# Tuning an antibody interface against a PqqD family protein

The binder covers a surface with two parts: a stretch of β-strand rich in nonpolar side chains, and a neighbouring helical face bordered by acidic residues. The target is a PqqD family protein from an unclassified Bacteroidota organism, possibly just one domain of it, and the binder is an antibody Fv. All structures and binding effects here, however plausible, are computed rather than measured.

Target: MDKKYVRKKELLSSRMDNEIVMMHPESGKYFALNPVASRIWDLLETPHNLNELIEKLLKEFDVSEETCCKEVSAFLKEMSEKKLVVISEQG

Starting Fv: VH: QVQLQQSGAELVKPGASVKLSCTPSGFTLTLSYMQWVKQRPEQGLEWIGRIFAGDGEIKYDPKFQGKATITADTSSNTAYLQLSSLTSEDTAVYYCASSRYFTFVAEYLQYWGQGTTVTVSS VL: DIEMTQSPSSLGVSVGEKVTMSCKSSQNVPVFFGNVYLLAWYQQKPGQSPKLLIYWLSIHESGVPDRFTGTGSGTDFTLTISSVKAEDLAVYYCQQGSGGLVTFGAGTKLELK

Co-folded model of the target and the binder:
């Protein structure tokens, strides 16, 4: 029932400190993720719903739940539109 | 639309301290970098340092260690630059700068404030 | 400690000319995937805040005209303006980001004449 998000597995990436630089294999375009976005990306190695992501991020970053929910939702939407994160279907 | 609003001009005496503010609109400080740049009259740009308010990590250019203190107040969504023991060398325009949360690295300054002029005179 | 050296310090040009300016780093600029250099160019017009022009060596920030081109590798980088317009009269700064630190060049001033 709850939507679960998971990252695509075949992106070329390189890490510098708490940031990630990546290349989309189909478009060849480069992009980067800041520390919060990089943490979300790491968590999405396995399927997570929005609430699971928020719960973990609130423990690690000094941010309100309202702000975290808003910004993580926006991040997931952007990454889904770029086809870097997909929705995992429950069988 | 991202905008960075900086505090007003400061006229201060040598030896004093000053605290400058930068308040973003259109994004949340705790989830992004805020960086500070100095520009003396008719001179180039000097990076001072940055803060990632979400985890509190701060980096300074070694030339500004002991001169500059960067802080953030997440409840007011405002970053600060404090300059101590002011001299004529500190007379400059000070910019805050930031980038989009999710598609940019800390090394680039995508959005810039309007600048705050600090004048140190006796 | 990395130094960024820009040349020339100033350059007189006529509208419509091709312009090239140099940025040299004292050390190799960090690179990802063999070709994504952490090098940026900024434009600053009189009385204005700097504006990001090009990042990652060659990628235009939104709204940047095609006449601006960034190239280079290793320690040697170039900003080219294929046909200068009056609105391009500004100071141009290069910038690298090694080790999480930011270093600007001293700038190249582009002047009409």
């Amino acid at each position: 029932m709850d939507k679960k998000y998971v990252r695509k597995k075949e992106l070329l990436s390189s890490r510098m400190d708490n940031e990630i630089v990546m290349m989309h294999p189909e478009s060849g375009k480069y992009f980067a993720l800041n520390p919060v976005a990089s943490r979300i990306w790491d968590l999405l190695e396995t399927p997570h719903n929005l609430n699971e992501l928020i719960e973990k991020l609130l423990k690690e970053f000094d941010v309100s739940e309202e702000t975290c929910c808003k910004e993580v939702s926006a991040f997931l939407k952007e990454m889904s539109e770029k086809k870097l994160v997909v929705i995992s279907e429950q069988g | 639309q991202v905008q960075l609003q900086q505090s007003g001009a400061e006229l201060v005496k040598p030896g004093a301290s000053v605290k400058l503010s930068c308040t973003p609109s259109g994004f949340t400080l705790t989830l992004s970098y805020m960086q500070w740049v100095k520009q003396r009259p008719e001179q180039g740009l000097e990076w001072i340092g940055r803060i990632f308010a979400g985890d509190g990590e701060i980096k300074y250019d070694p030339k500004f260690q002991g001169k500059a203190t960067i802080t953030a107040d997440t409840s007011s969504n405002t970053a600060y630059l404090q300059l101590s023991s002011l001299t004529s060398e500190d007379t400059a325009v000070y910019y805050c700068a930031s980038s989009r949360y999710f598609t940019f690295v800390a090394e680039y300054l995508q959005y810039w404030g309007q600048g705050t002029t600090v004048t140190v005179s006796s | 400690d990395i130094e960024m050296t820009q040349s020339p310090s100033s350059l007189g040009v006529s509208v419509g000319e091709k312009v090239t300016m140099s940025c040299k780093s004292s050390q190799n600029v960090p690179v990802f995937f063999g070709n994504v250099y952490l090098l940026a160019w900024y434009q600053q017009k009189p009385g204005q805040s700097p504006k990001l022009l090009i990042y990652w060596l060659s990628i235009h920030e939104s709204g940047v005209p095609d006449r601006f081109t960034g190239t280079g590798s290793g320690t040697d980088f170039t900003l080219t303006i294929s046909s200068v317009k009056a609105e391009d009269l500004a100071v141009y700064y290069c910038q690298q980001g090694s080790g999480g630190l930011v270093t600007f060049g001293a700038g190249t001033k582009l002047e009409l004449k």

Numbering runs sequentially along each chain, with no antibody numbering scheme. Binder residues carry a VH or VL label, and unlabelled residues belong to the target. Each trial is compared with the template, meaning the best design so far.

## 1. VH L31Y

VH L31Y is predicted to be strongly deleterious. In the template, VH Leu31 in CDR-H1 lies against Val36 and Glu71 on the helical face, while its backbone hydrogen-bonds to Asn34. The tyrosine variant yields no reliable binding pose, so there are no new contacts to compare. A hydroxyl may be hard to accommodate in this partly nonpolar spot, but that is conjecture. The template is unchanged.

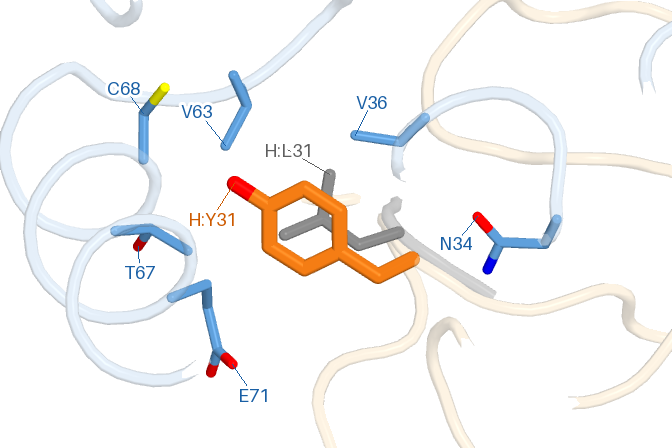
VH L31Y near Asn34, Val36 and Glu71, with the old side chain in gray, the new one in orange and target residues in blue. These views use one predicted model apiece and draw its polar contacts as dashes; the discussion ignores those that don't recur across predictions.

## 2. VL F33L

For VL F33L, the prediction is beneficial. This CDR-L1 position sits on the strand patch, where leucine touches the same residues as phenylalanine: Leu12, Ser13, Ser14, Val21, Met22 and Tyr30.

The differences lie elsewhere. VH Val105 gains contact with Met16, VL Asn35 with Tyr30 and VL Val36 with Val21. Meanwhile VL Phe32 loses Ser14 and Val21, and VH Thr28 loses its hydrogen bond to Glu71. The smaller side chain may let the loop settle better, though this mixed exchange does not clearly explain the gain. The edit joins the template.

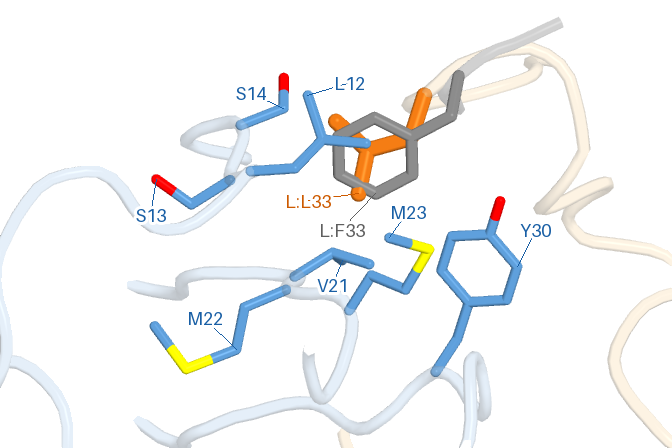
VL F33L among Leu12, Ser13, Ser14, Val21, Met22 and Tyr30.

## 3. VH L31F + VH T103M

Together, VH L31F + VH T103M are predicted to be beneficial. VH Phe31 keeps the backbone bond to Asn34 and the contacts with Val36 and Glu71, and also reaches Phe61, Val63 and Cys68. In CDR-H3, VH Thr103 only grazes Ala32 and Glu78, whereas the longer, flexible methionine settles against the target's Phe31, Leu33, Met79 and Lys82.

Both edits plausibly bury more nonpolar surface, and the credit cannot be divided. Since phenylalanine fits at VH 31, the trouble with tyrosine probably comes from its hydroxyl. Both edits carry forward.

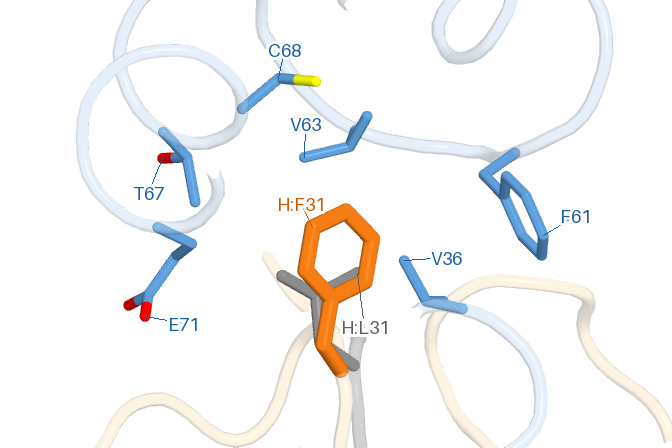
VH L31F beside Val36, Phe61, Val63, Cys68 and Glu71.

## 4. VL N35W + VL V36L

The pair VL N35W + VL V36L is predicted to be strongly deleterious. VL Asn35 lies against Tyr30 and hydrogen-bonds to it, while tryptophan gives that up and merely brushes Leu12 and Met23. VL Leu36 retains Tyr30 but loses the contact valine makes with Val21.

VL Leu33 also loses Val21 and Met22, and VH Phe102 loses Val36, although VL Trp56 picks up Val21. The extra bulk seems to unseat CDR-L1 from the strands. Neither edit is kept.

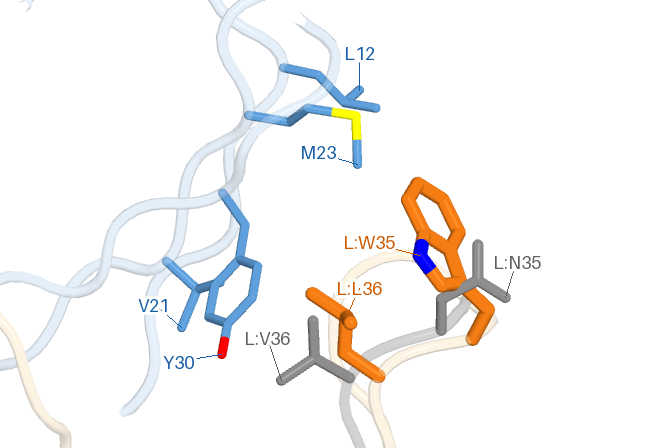
VL N35W + VL V36L near Leu12, Val21, Met23 and Tyr30.

## 5. VL L33T

On its own, VL L33T comes out as strongly deleterious in the prediction. Leucine spans the patch from Leu12 to Tyr30, but threonine retains only a glancing touch on Tyr30. Nearby, VL Asn35 stops packing against Tyr30 and VL Val36 loses Val21.

Threonine is short, polar and β-branched, and probably cannot fill a site that both leucine and phenylalanine reach. VL Leu33 stays.

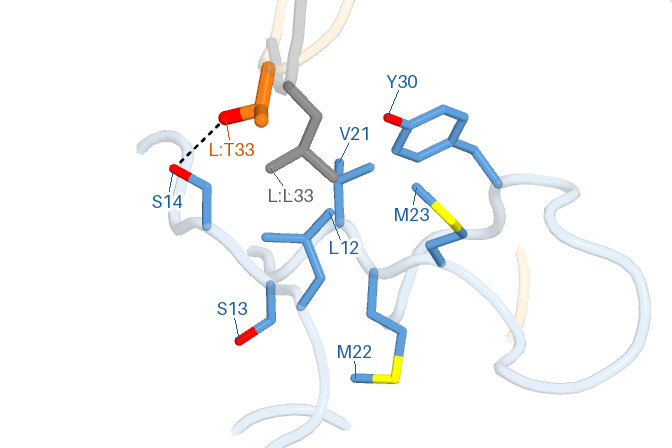
VL L33T with Leu12, Ser13, Ser14, Val21, Met22 and Tyr30.

## 6. VH F102Y + VL N35T

A deleterious effect is predicted for VH F102Y + VL N35T. VH Phe102 in CDR-H3 nestles among Val36, Ala37, Glu71 and Phe75, with a backbone-to-backbone hydrogen bond to Asn34. Tyrosine keeps that bond and adds one to the Glu71 backbone, but of the packing contacts only Phe75 survives. Next door, VH Met103 loses Leu33 and Met79.

VL Thr35 still hydrogen-bonds to Tyr30, without packing against it. The new hydrogen bond at VH 102 may be a poor trade for nonpolar contact, though either edit could contribute. The template stands.

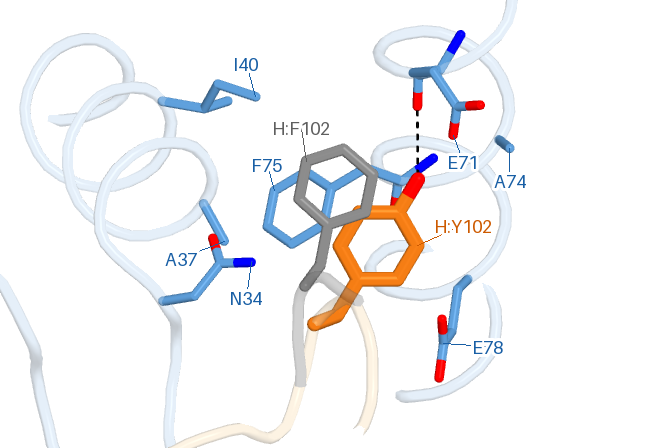
VH F102Y near Asn34, Ala37, Glu71 and Phe75.

## 7. VH Y33Q + VH F104L

VH Y33Q + VH F104L is predicted to be strongly deleterious. VH Tyr33 hydrogen-bonds to Glu19 and rests against both Glu19 and Pro35, while glutamine hardly reaches either. VH Phe104 has only marginal contacts in this template, and leucine there makes a backbone bond with Ala32.

Further contacts disappear between VH Phe52 and Asn34, VH Asp55 and Phe61, and VH Val105 and Glu19. Aromatic rings pack well on proline, so losing the tyrosine is a plausible cause, but it is not isolated. Both edits are dropped.

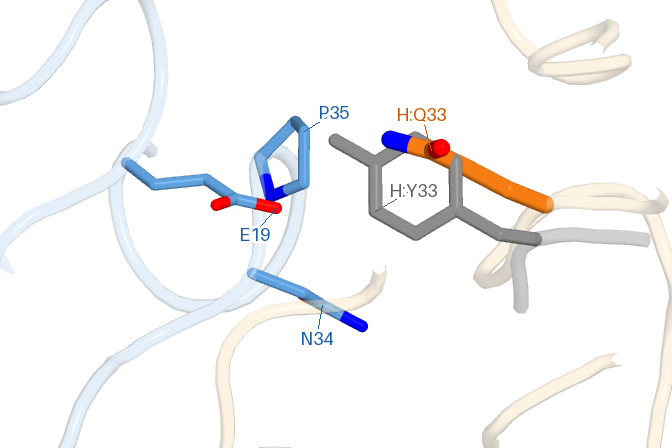
VH Y33Q beside Glu19, Asn34 and Pro35.

## 8. VH G54Y + VH F104I

The prediction for VH G54Y + VH F104I is strongly deleterious. In the template, VH Gly54 in CDR-H2 forms a backbone-to-backbone hydrogen bond with Asp62, and VH Phe104 skims Glu19, Ala32 and Asn34.

No dependable pose emerges for the variant, so contacts cannot explain the result. Glycine may permit a close backbone approach that tyrosine blocks, or the β-branched isoleucine may distort CDR-H3. Neither edit carries forward.

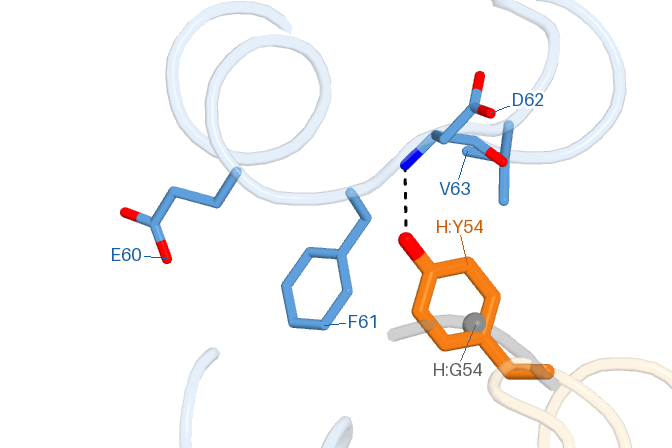
VH G54Y by Glu60, Phe61, Asp62 and Val63.

## 9. VH T30Y + VH F102Y

Combining VH T30Y + VH F102Y is predicted to be deleterious. VH Thr30 touches Val63, and tyrosine extends this to Asp62 and Thr67. However, the adjacent VH Phe31 loses Val63 and Cys68, so the new ring may be displacing its neighbour.

VH Tyr102 now contacts Phe75 and Glu78 and hydrogen-bonds to the latter, giving up Val36, Ala37, Glu71 and the backbone bond to Asn34. Each edit adds contacts while established ones vanish. The template is retained.

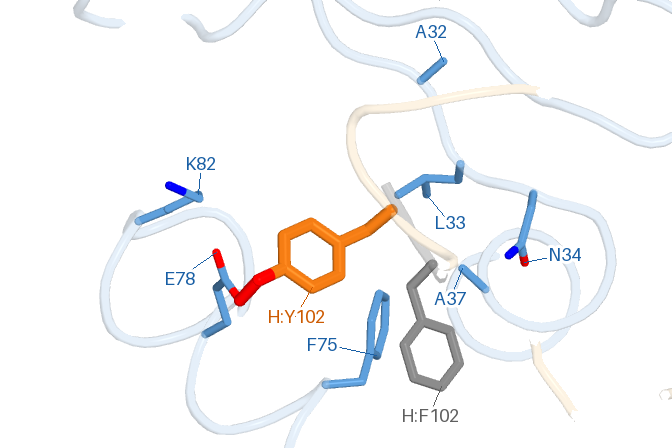
VH F102Y with Asn34, Ala37, Phe75 and Glu78.

## 10. VH F31N + VH Y33Q

VH F31N + VH Y33Q gives a strongly deleterious prediction. The pair removes two aromatic rings from CDR-H1: one against Val36, Phe61, Val63, Cys68 and Glu71, the other against Glu19 and Pro35.

The variant has no trustworthy pose. Smaller polar amides would presumably cover these surfaces poorly, but their separate effects are unknown. Both aromatics stay.

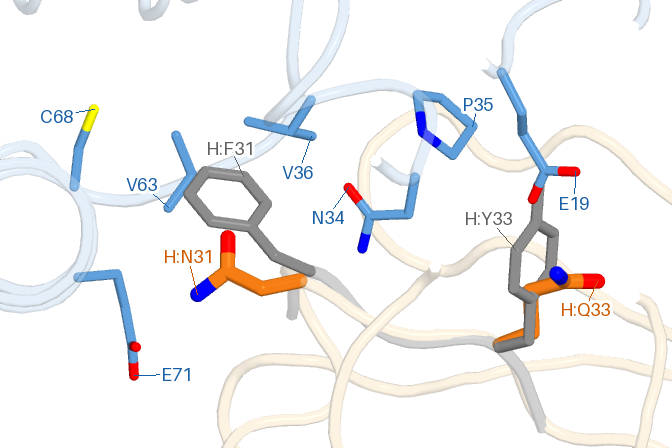
VH F31N + VH Y33Q laid onto the template's pose, near Glu19, Pro35, Val36, Val63, Cys68 and Glu71.

## 11. VH F102Y + VL N35V

With VH F102Y + VL N35V, the predicted effect is deleterious. VH Tyr102 holds the Asn34 backbone bond and the Phe75 contact and hydrogen-bonds to Glu78, yet again loses Val36, Ala37 and Glu71 packing. VL Val35 rests on Tyr30 but cannot form asparagine's side-chain hydrogen bond.

The same lost packing has now accompanied VH F102Y with different partner edits. This suggests that the hydroxyl draws the ring out of its nonpolar seat. Neither edit is adopted.

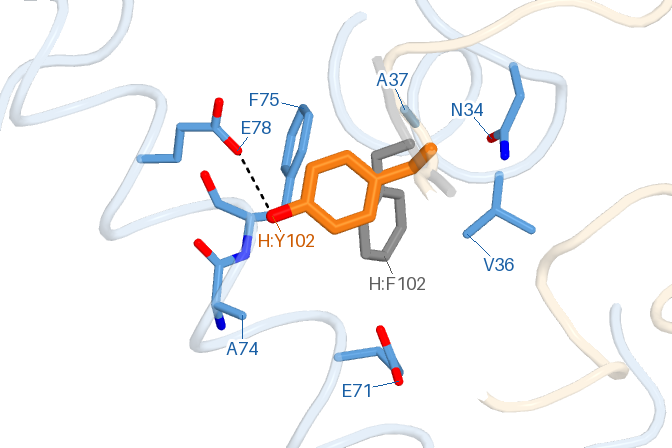
VH F102Y among Asn34, Val36, Ala37, Glu71, Phe75 and Glu78.

## 12. VH F102L + VL L33F

VH F102L + VL L33F is predicted to be deleterious. VH Leu102 keeps only Phe75 and loses the backbone bond to Asn34. VH Met103 also loses Leu33 and Met79, and VH Val105 loses Glu19. Being hydrophobic may not suffice at VH 102 without the flat ring.

VL Phe33 touches the same residues as leucine, and VL Phe32 regains Ser14. Because this reverses the favourable edit of trial 2, both changes may share the cost. The template does not change.

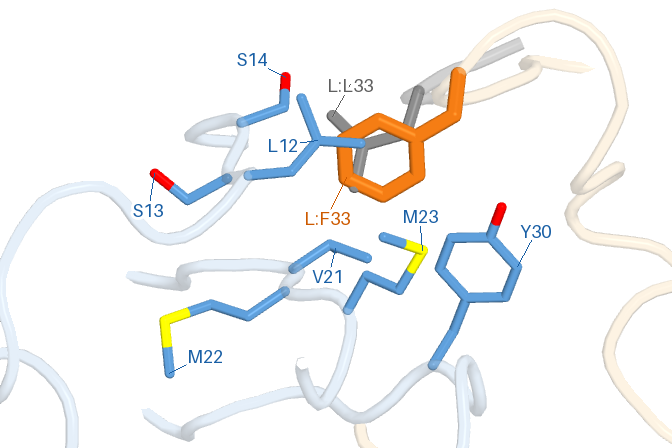
VL L33F against Leu12, Ser13, Ser14, Val21, Met22 and Tyr30.

## 13. VH T30S + VL F32V

A beneficial effect is predicted for VH T30S + VL F32V. VH Ser30 keeps the contact with Val63 and adds a hydrogen bond to the Asp62 backbone. VL Val32 covers Met16 and Val21 just as phenylalanine does, so the ring appears dispensable.

Elsewhere, VH Phe52 gains Phe61, VL Val36 loses Val21, and VH Glu57 comes close to the like-charged Asp17. The new hydrogen bond could account for the gain, but the edits are not tested apart. Both enter the template.

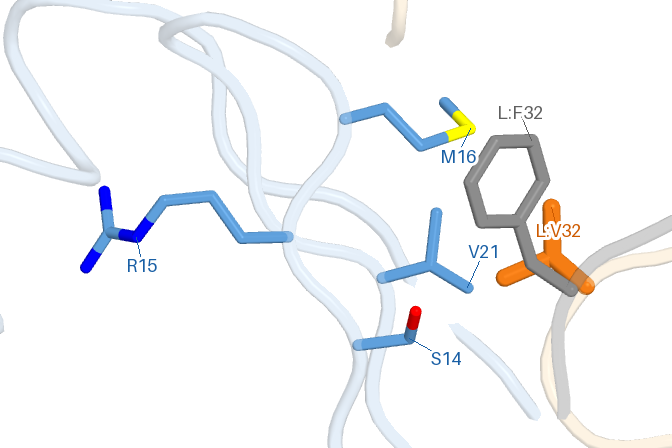
VL F32V near Ser14, Arg15, Met16 and Val21.

## 14. VL N35V

Alone, VL N35V is predicted to be neutral. Valine keeps the packing against Tyr30 and loses the hydrogen bond, and VH Glu57 is no longer close to Asp17.

That hydrogen bond seems to matter little, perhaps because water can satisfy the same groups. The result also points to VH F102Y as the likelier liability in trial 11, although the template differs. VL Asn35 remains.

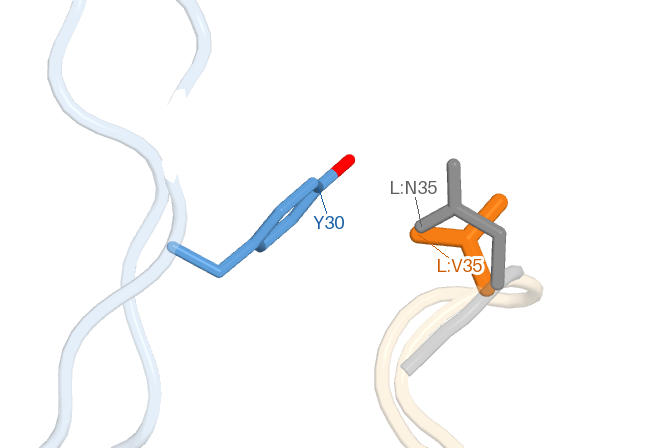
VL N35V beside Tyr30.

## 15. VH E57N

The prediction for VH E57N is neutral. VH Glu57 in CDR-H2 sits near the negatively charged Asp17 and hydrogen-bonds to Asn18. Asparagine makes no lasting contact with the target, while VH Phe31 regains Phe61. Relief of the repulsion may offset the lost hydrogen bond, or both may be weak. The template keeps VH Glu57.

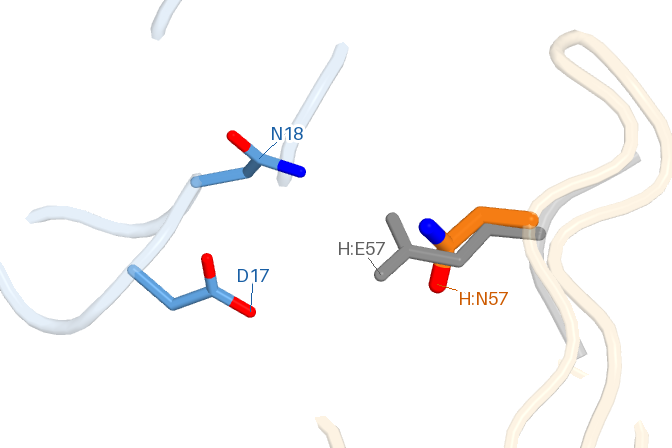
VH E57N near Asp17 and Asn18.

## The resulting design

The best design overall is the template from trial 13, carrying VH T30S + L31F + T103M and VL F32V + F33L. It is predicted to bind far better than the starting Fv, and its interface is modelled with confidence.

Final Fv: VH: QVQLQQSGAELVKPGASVKLSCTPSGFTLSFSYMQWVKQRPEQGLEWIGRIFAGDGEIKYDPKFQGKATITADTSSNTAYLQLSSLTSEDTAVYYCASSRYFMFVAEYLQYWGQGTTVTVSS VL: DIEMTQSPSSLGVSVGEKVTMSCKSSQNVPVVLGNVYLLAWYQQKPGQSPKLLIYWLSIHESGVPDRFTGTGSGTDFTLTISSVKAEDLAVYYCQQGSGGLVTFGAGTKLELK

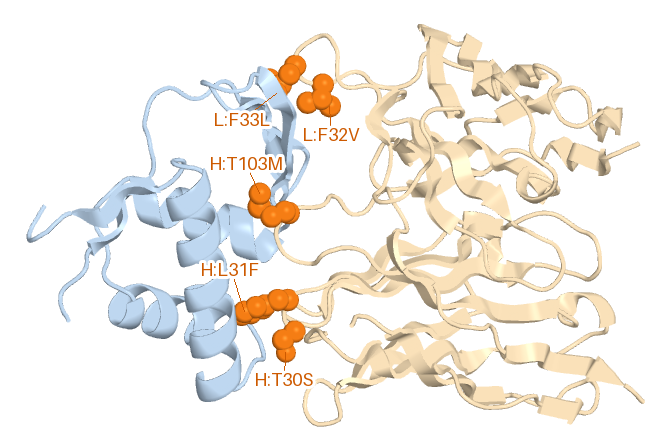
The whole final complex, with the target in pale blue, the binder in pale orange and side chains that differ from the start as orange spheres.

## What this target wants from a binder

On the helical side, the predictions favor well-fitted nonpolar groups: VH Phe31 against Val36, Val63 and Cys68, VH Phe102 between Ala37 and Phe75, and VH Met103 reaching Leu33 and Met79. Backbone hydrogen bonds to Asn34 and Asp62 accompany this packing. The favored design also has a small hydroxyl side chain at VH 30, glycine at VH 54, and VH Tyr33 bridging Glu19 and Pro35.

On the strands, the predictions favor moderate size. Leucine is preferred at VL 33, valine suffices at VL 32, and either asparagine or valine can sit against Tyr30 at VL 35.

They argue against tyrosine at VH 31 and a short polar residue at VL 33. Evidence from paired edits also disfavors tyrosine or leucine at VH 102, glutamine at VH 33, added bulk at VL 35 and 36, and changing VH 104 alongside VH 33 or 54. Here, a new hydrogen bond is not expected to pay for the loss of good nonpolar packing.